# Substitutions in a minibinder against a Bacteroidota rhodanese domain protein

The surface this binder covers is built largely from loops, with a patch of proline, glycine and cysteine bordered by polar and charged side chains. It belongs to a rhodanese domain-containing protein from Bacteroidota, and the binder is a helical miniprotein of 82 residues.

Target sequence: MNARNLIFIFFTMFCMQVKAQISPLPWKPEQMIVPASLVAVIKSDAPQKPLIINVGPSGLIKGAINIGPAREEANAESLKKLLAKEKKYKEIIVYCGCCPYKNCPNIRPAYTLLSAMGFTNFKLLDLPQNLKADWIDRGYPMSK

Starting binder sequence: SKKERDAQIYLKFLKYLKKYYEDQPVTEEDLEYFKEERKDVKQEYKEADPSKKKEKKLRKKQIKTLEEMIKDVEKKLKKRKQ

Structure prediction before any mutation:
């Protein structure tokens, strides 16, 4: 294989990677929190803990408020009412846990609502596969 | 038990997901995702303590639900290619 063919293969792979990164999610990587970090927060003795909100159809993480699938209008209204009680700087963590986040129909409406209401300190729990694989099977704390 | 509770949670979730996907377009990626989930649950069923009858029954129901979902997705994908 000569150097020209090697450069061509490299450019082709690079272009594919750039196109995948150009299909943007509405949130940035720094708005994600990994499960182990949230577990540490849940288990800590800290007096101020984040408001953890389930906006999906999965099980309930310990201490979380269960809104349910946010794609459903009634649940989105419940989420709005819950958030109306909170200061805009409140630390809030939302999760869905149904499927990979790029395909999740519940996390996008929740993110949009939080942004539109002016919340400045919210994150998404990073569950790459689902709540079972990335939380429950890891032995992380569940409600009930 | 904790494993029994967790298995029930996942079964309820799978039933929701099956209903959700009834009205949705599907992709080859969806099929692969459900096949991987079935593989994992089948392994959990094999590894479960035989004396934990309730957990094994729930895992068997999880497998059945996933098999139904996979069959439905395969049918939809075959129709789109015709």
């Amino acid at each position: 294989m000569n150097a020209r063919n090697l450069i061509f293969i490299f450019f082709t792979m690079f272009c594919m990677q750039v196109k995948a990164q150009i299909s943007p999610l509405p949130w940035k990587p720094e708005q994600m929190i990994v499960p182990a970090s949230l577990v540490a927060v849940i288990k800590s003795d800290a007096p101020q803990k984040p408001l953890i909100i389930n906006v999906g159809p999965s099980g309930l993480i310990k201490g979380a408020i269960n809104i349910g699938p946010a794609r459903e209008e009634a649940n989105a209204e419940s989420l709005k009412k819950l958030l109306a009680k909170e200061k805009k700087y409140k630390e809030i963590i939302v999760y869905c846990g149904c499927c990979p986040y790029k395909n999740c129909p519940n996390i996008r409406p929740a993110y949009t609502l939080l942004s539109a209401m002016g919340f400045t300190n919210f994150k998404l729990l990073d569950l790459p596969q689902n709540l079972k694989a990335d939380w429950i099977d890891r032995g992380y704390p569940m409600s009930k | 038990s904790k494993k029994e509770r967790d298995a029930q949670i996942y079964l309820k979730f799978l039933k929701y997901l099956k209903k959700y996907y009834e009205d949705q377009p599907v992709t080859e990626e969806d099929l692969e995702y459900f096949k991987e989930e079935r593989k994992d649950v089948k392994q959990e069923y094999k590894e479960a303590d035989p004396s934990k009858k309730k957990e094994k029954k729930l895992r068997k129901k999880q497998i059945k639900t996933l098999e139904e979902m996979i069959k439905d997705v395969e049918k939809k994908l075959k129709k789109r290619k015709q």

On the binder's first helix, D6 rests against target I136, Y10 against K132, F13 against P57 and C98, Y16 against P57 and P69, and Y20 against R71 and P105. On its second helix, Y33 covers target P100, both Y33 and E37 hydrogen-bond to target Q129 and N130, and E44 forms a salt bridge with target K132.

All structures and binding effects here are predicted by computation, and none is measured in a laboratory. Each variant is made from the best design so far, called the parent sequence, and compared with it. Substitutions always refer to the binder.

Variant 1. Against the parent sequence, D6T/E37G/E44D loses heavily on predicted affinity. T6 still touches target I136, and D44 keeps the salt bridge to target K132, but G37 gives up the hydrogen bonds to target Q129 and N130. New contacts elsewhere, including salt bridges from binder E29 to target K102 and binder D40 to target K132, do not compensate. Glycine, which removes the side chain and tends to loosen helices, is the likeliest cause, though it is not tested alone.

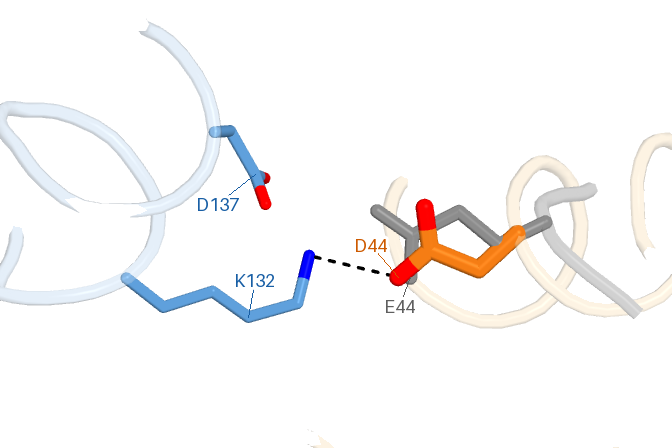
E44D beside target K132 and D137, with the old side chain in gray, the new one in orange and target residues in blue. Each close-up shows one of several predicted models, with close polar atoms joined by dashes; the description keeps to bonds found in a majority of the models.

Variant 2. In the modelled complex, R59Y is a strongly affinity-reducing change. R59, on the binder's third helix, only grazes target K132, yet with tyrosine there the binder cannot be placed reliably on the target. So marginal a contact does not explain so large a loss.

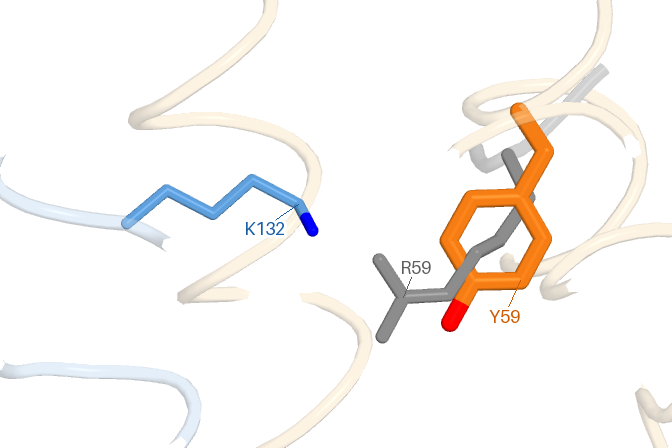
R59Y shown with target K132.

Variant 3. The prediction for E37K is a major setback. The parent's glutamate hydrogen-bonds to target Q129 and N130, whereas the lysine variant has no dependable bound arrangement. Lysine is longer, reverses the charge and cannot accept hydrogen bonds through its side chain, any of which could make it a poor partner for these amides.

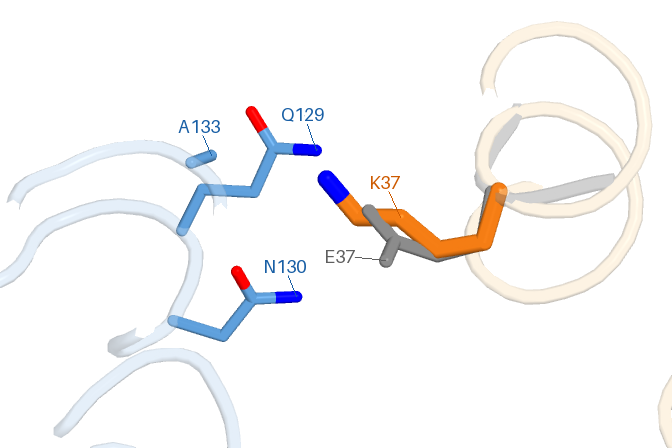
E37K laid onto the parent's pose, with target Q129, N130 and A133.

Variant 4. F13L/E37Q/R59Y wins by a wide margin on computed affinity. L13 keeps the phenylalanine's contact with target C98 but not with P57, Q37 preserves the hydrogen bonds to target Q129 and N130, and Y59 makes no lasting contact. Elsewhere, binder Y16 and D30 gain hydrogen bonds to target N106 and N103 respectively, and binder E29 gains a salt bridge to target K102. A smaller residue at 13 or a neutral one at 37 may let the helices settle better, but the credit cannot be assigned. R59Y, damaging alone, is accommodated here, a reminder that effects depend on context. All three substitutions enter the parent sequence.

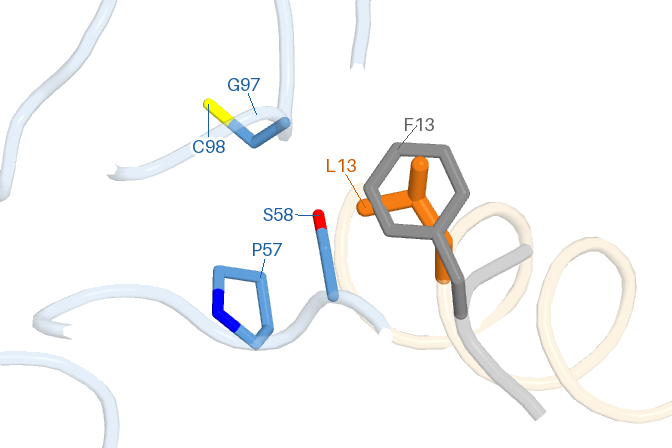
F13L among target P57, S58, G97 and C98.

Variant 5. For the bound minibinder, Y33W is predicted to reduce affinity. Tyrosine lies against target P100 and Q129 and hydrogen-bonds to N130 and the backbone of Q129. Tryptophan extends the packing to target C99 and N130 and has a hydrogen bond to Q129, but the bond to N130 disappears, as does that from binder Q37 to target Q129. Broader packing apparently does not repay disturbing this polar network, and Y33 stays.

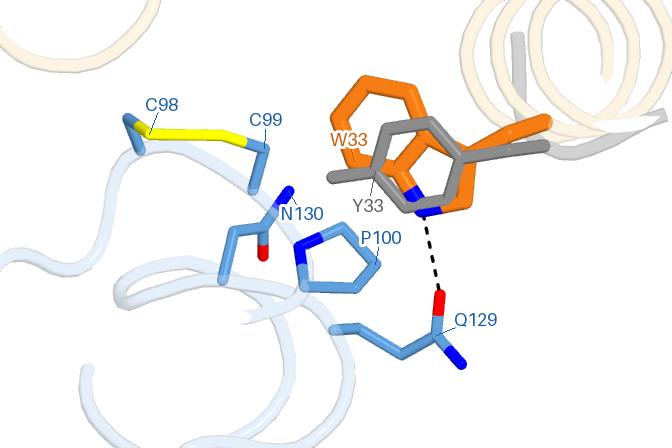
Y33W with target C98, C99, P100, Q129 and N130.

Variant 6. The computed result for Y10R is a large setback. Y10 lies along target K132, and with arginine in its place no convincing complex emerges. An aromatic ring suits the hydrocarbon stem of a lysine, while arginine probably sacrifices that fit and brings positive charges together.

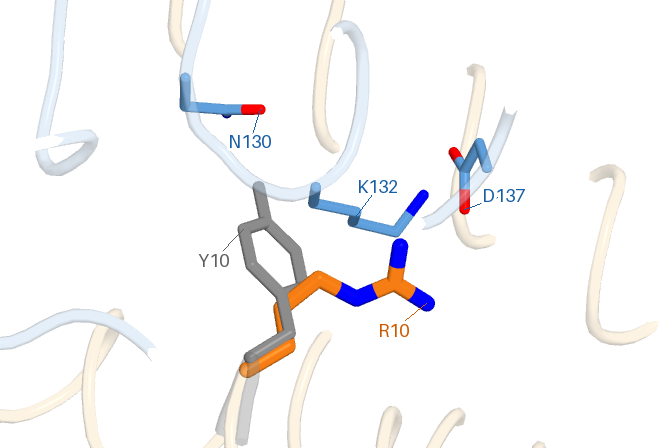
Y10R superimposed on the parent's pose, near target N130, K132 and D137.

Variant 7. Compared with the parent sequence, D30P loses badly on modelled affinity. The aspartate's hydrogen bond to target N103 goes, and proline makes no stable contact in return, although binder L13 picks up target S58. Proline also lacks the backbone hydrogen that helices use for bonding, so distortion of the second helix may add to the cost.

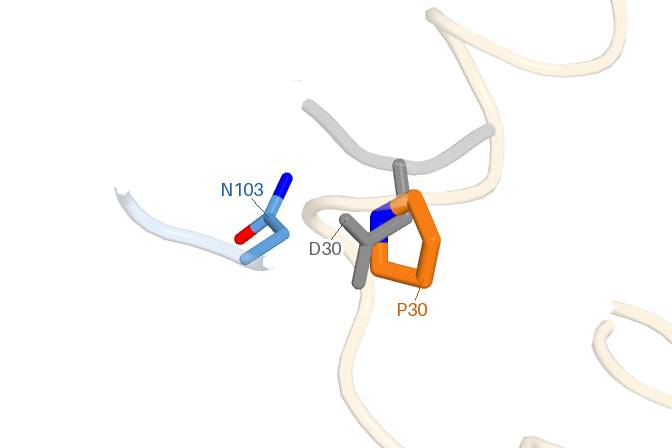
D30P next to target N103.

Variant 8. For the binder in complex with the target, K12E is a predicted affinity-enhancing change. K12 has no persistent partner on the target, whereas E12 hydrogen-bonds to target S58. Binder I9 now reaches S58 too, and binder L13 adds target P57 and S58, while binder L17 lets go of target C98. The first helix seems to sit more snugly against the S58 loop, through either the new bond or the removal of lysine. K12E is carried forward.

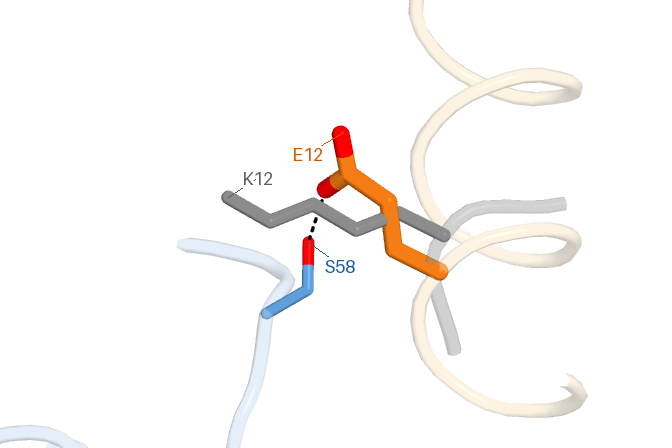
K12E next to target S58.

Variant 9. E12S comes out as a neutral change in predicted binding. Serine only brushes target S58, so the hydrogen bond is gone, and binder L13 loses its contact with target C98. Since the bond appears dispensable, the benefit of K12E may owe more to removing lysine than to adding glutamate. A tie leaves the parent sequence unchanged, so E12 remains.

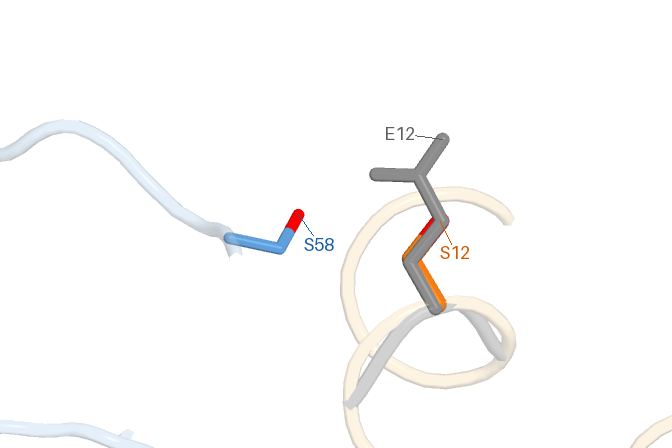
E12S shown with target S58.

Variant 10. E44R ties with the parent sequence on computed affinity. E44 pairs with target K132 while lying near the like-charged target D137. Arginine reverses the arrangement, pairing with D137 while resting against the like-charged K132, and binder D40 acquires its own salt bridge to K132 close to D137. With opposite charges side by side on the target, either sign meets both attraction and repulsion, which plausibly explains the tie. E44 is kept.

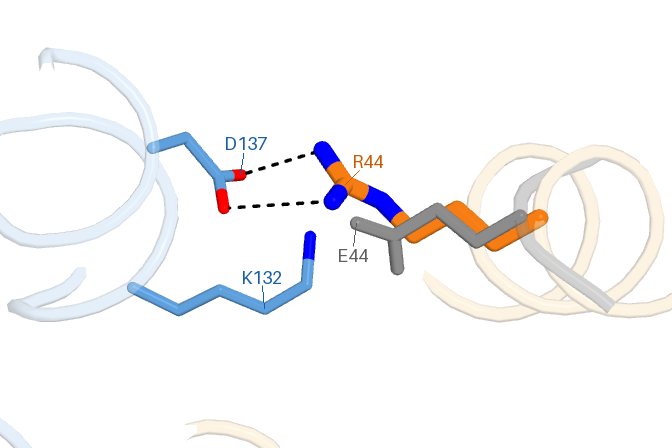
E44R with target K132 and D137.

Variant 11. Y10L/L13W/Y33I is expected to reduce affinity sharply. In the parent, Y10 contacts target K132, L13 nestles among target P57, S58, G97 and C98, and Y33 engages target P100, Q129 and N130. The variant finds no well-defined position on the target. Tryptophan may be too bulky for its site and isoleucine cannot make tyrosine's hydrogen bonds, but the individual effects cannot be separated.

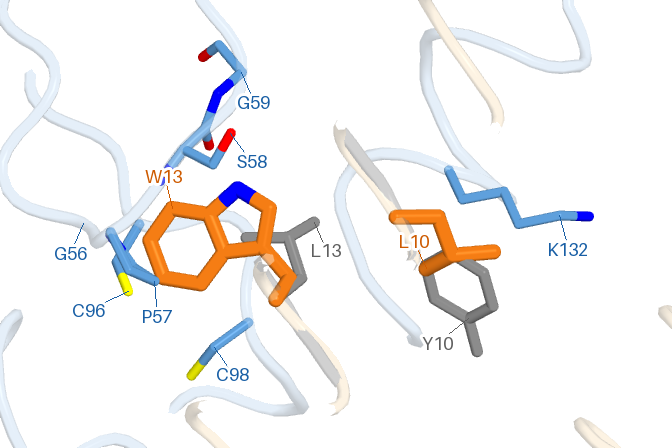
L13W and Y10L laid onto the parent's pose, with target G56, P57, S58, G59, C96, C98 and K132.

Variant 12. The prediction for Y20V is a neutral change. Tyrosine spans target R71 and P105, while valine reaches only P105. This suggests that a small hydrophobic contact with the proline is enough and that the contact with the arginine adds little. The parent sequence retains Y20.

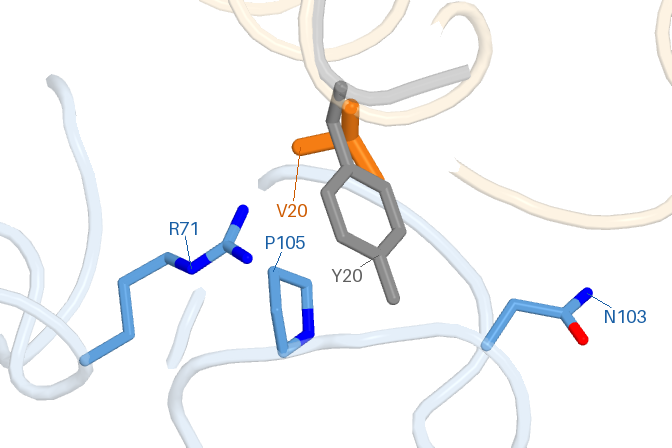
Y20V near target R71, N103 and P105.

Variant 13. Against the parent sequence, L17I/P25F/K76R draws level on predicted affinity. I17 keeps the leucine's contact with target C99 and adds C98. Binder positions 25, in a loop, and 76, on the third helix, hold no lasting target contact before or after. A conservative hydrophobic exchange and changes away from the interface fit a neutral result, and none is adopted.

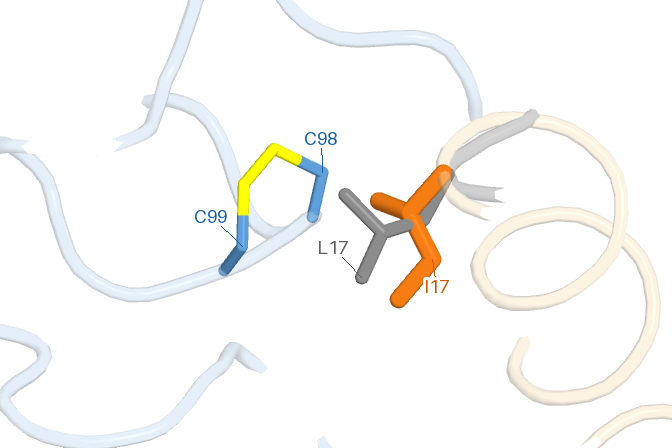
L17I beside target C98 and C99.

Variant 14. In the modelled complex, I9R/Y10N/L17M greatly reduces affinity. I9 lies on target S58 and G59, but R9 turns instead to target M142 and the backbone of S143. Binder E12 loses its bond to S58, and binder L13 loses target S58 and G97. N10 still touches target K132, and M17 contacts target C98 and C99. A loosened hold on the S58 loop is a plausible cause, though removing the ring at position 10 could matter as well.

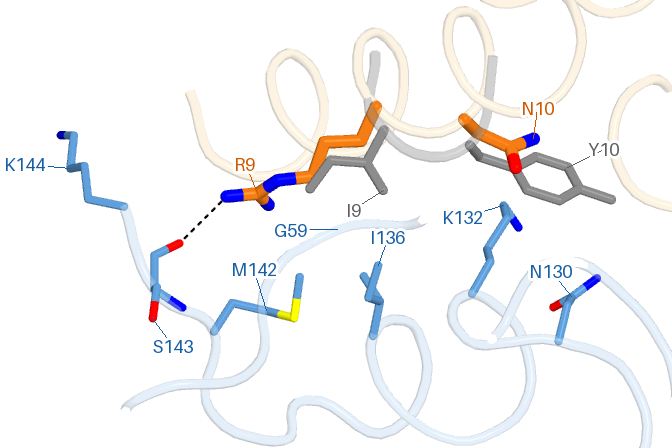
I9R and Y10N with target G59, N130, K132, I136, M142, S143 and K144.

Variant 15. The computed outcome for L17I/D30E/Y33V is a setback. I17 again touches target C98 and C99, but E30 fails to keep the hydrogen bond to target N103, and V33 loses all of the tyrosine's contacts. Binder Q37 also releases target Q129 and N130. Because L17I was tolerated in variant 13, suspicion falls on the other two substitutions. As with Y33W, replacing Y33 coincides with lost bonding at Q37, hinting that the tyrosine helps organize its neighbor.

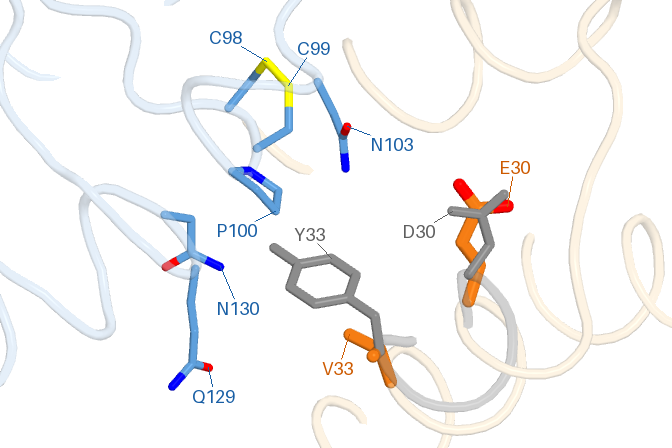
Y33V and D30E with target C98, C99, P100, N103, Q129 and N130.

Variant 16. Y21F matches the parent sequence on modelled affinity. Tyrosine makes only glancing contact with target N103, and phenylalanine settles against it more fully. Neither the hydroxyl nor the closer packing seems to count for much, and Y21 stays.

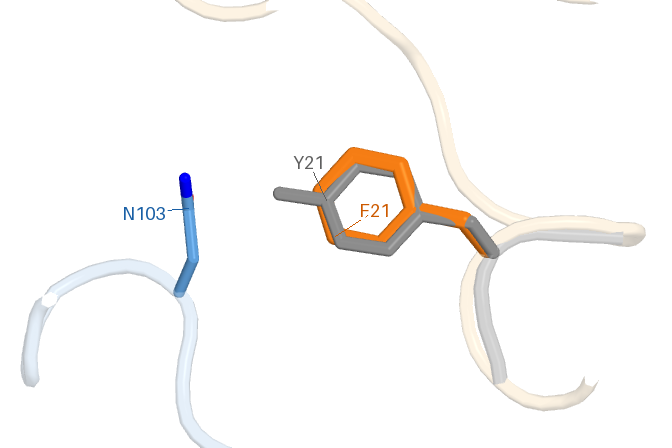
Y21F beside target N103.

Variant 17. For the bound minibinder, R5E/L13Q/K61E is predicted to be a strongly affinity-reducing change. In the parent, R5 leans on target M142, L13 fits among target P57, S58, G97 and C98, and K61 has no regular target partner. The variant yields no trustworthy placement. Putting a polar amide in the leucine's place is a likely penalty, although the two charge reversals may contribute.

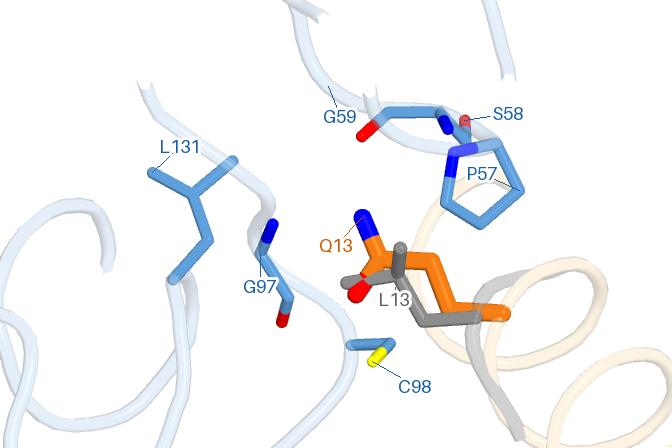
L13Q overlaid on the parent's pose, with target P57, S58, G59, G97, C98 and L131.

Variant 18. I9P/L17V/Y20A is a severe setback in predicted binding. P9 abandons target S58 and G59, V17 touches target C98 instead of C99, and A20 scarcely reaches target R71 and P105. As in variant 14, binder E12 loses target S58 and binder L13 loses S58 and G97. New contacts from binder Y21 and Q24 to target N103 do not make up the difference. Proline within the first helix and smaller side chains along its face could both be responsible.

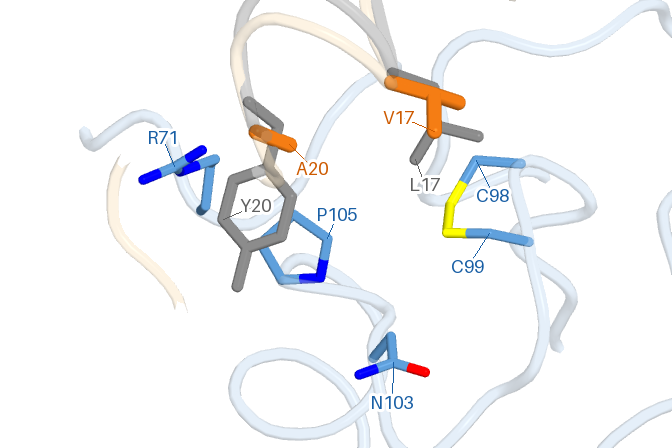
Y20A and L17V with target R71, C98, C99, N103 and P105.

The best design overall is variant 8, which carries K12E/F13L/E37Q/R59Y. It is predicted to bind far better than the starting design, and its interface is modelled with confidence.

Final binder sequence: SKKERDAQIYLELLKYLKKYYEDQPVTEEDLEYFKEQRKDVKQEYKEADPSKKKEKKLYKKQIKTLEEMIKDVEKKLKKRKQ

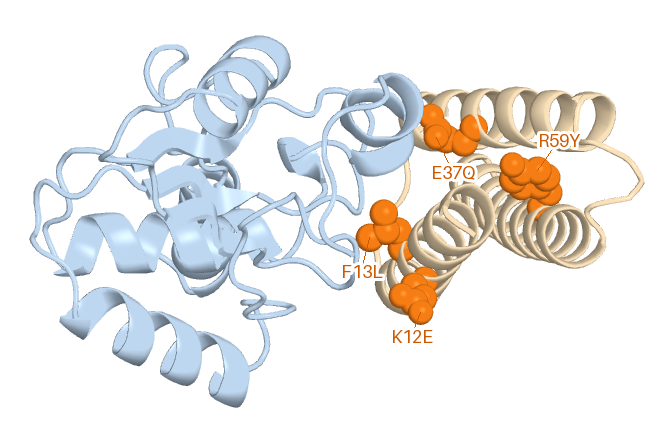
The whole final complex, with the target in pale blue, the binder in pale orange and side chains that differ from the start as orange spheres.

On the binder's first helix, the predictions favor a hydrophobic face laid across the target's loops: isoleucine at 9 on target S58 and G59, leucine at 13 among target P57, S58, G97 and C98, and leucine or isoleucine at 17 on target C99. They also favor tyrosine at 10 against target K132, and glutamate or serine over lysine at 12. Binder Y16 contacts target P57, P69 and N106, but its importance is untested.

On the second helix, they favor well-matched polar partners: tyrosine at 33 and glutamine at 37 for target Q129 and N130, and aspartate at 30 for target N103, accompanied by a salt bridge from binder E29 to target K102. The advantage of L13 and Q37 over the starting residues is seen only jointly, along with Y59. There is latitude for valine at 20, phenylalanine at 21 and either charge at 44.

The predictions disfavor arginine at 10, lysine at 37, tryptophan at 33 and proline at 30. On the weaker evidence of combined substitutions, they also argue against glycine at 37, aliphatic residues at 33, very bulky or polar residues at 13, and replacements at 9 that give up the target's S58 loop.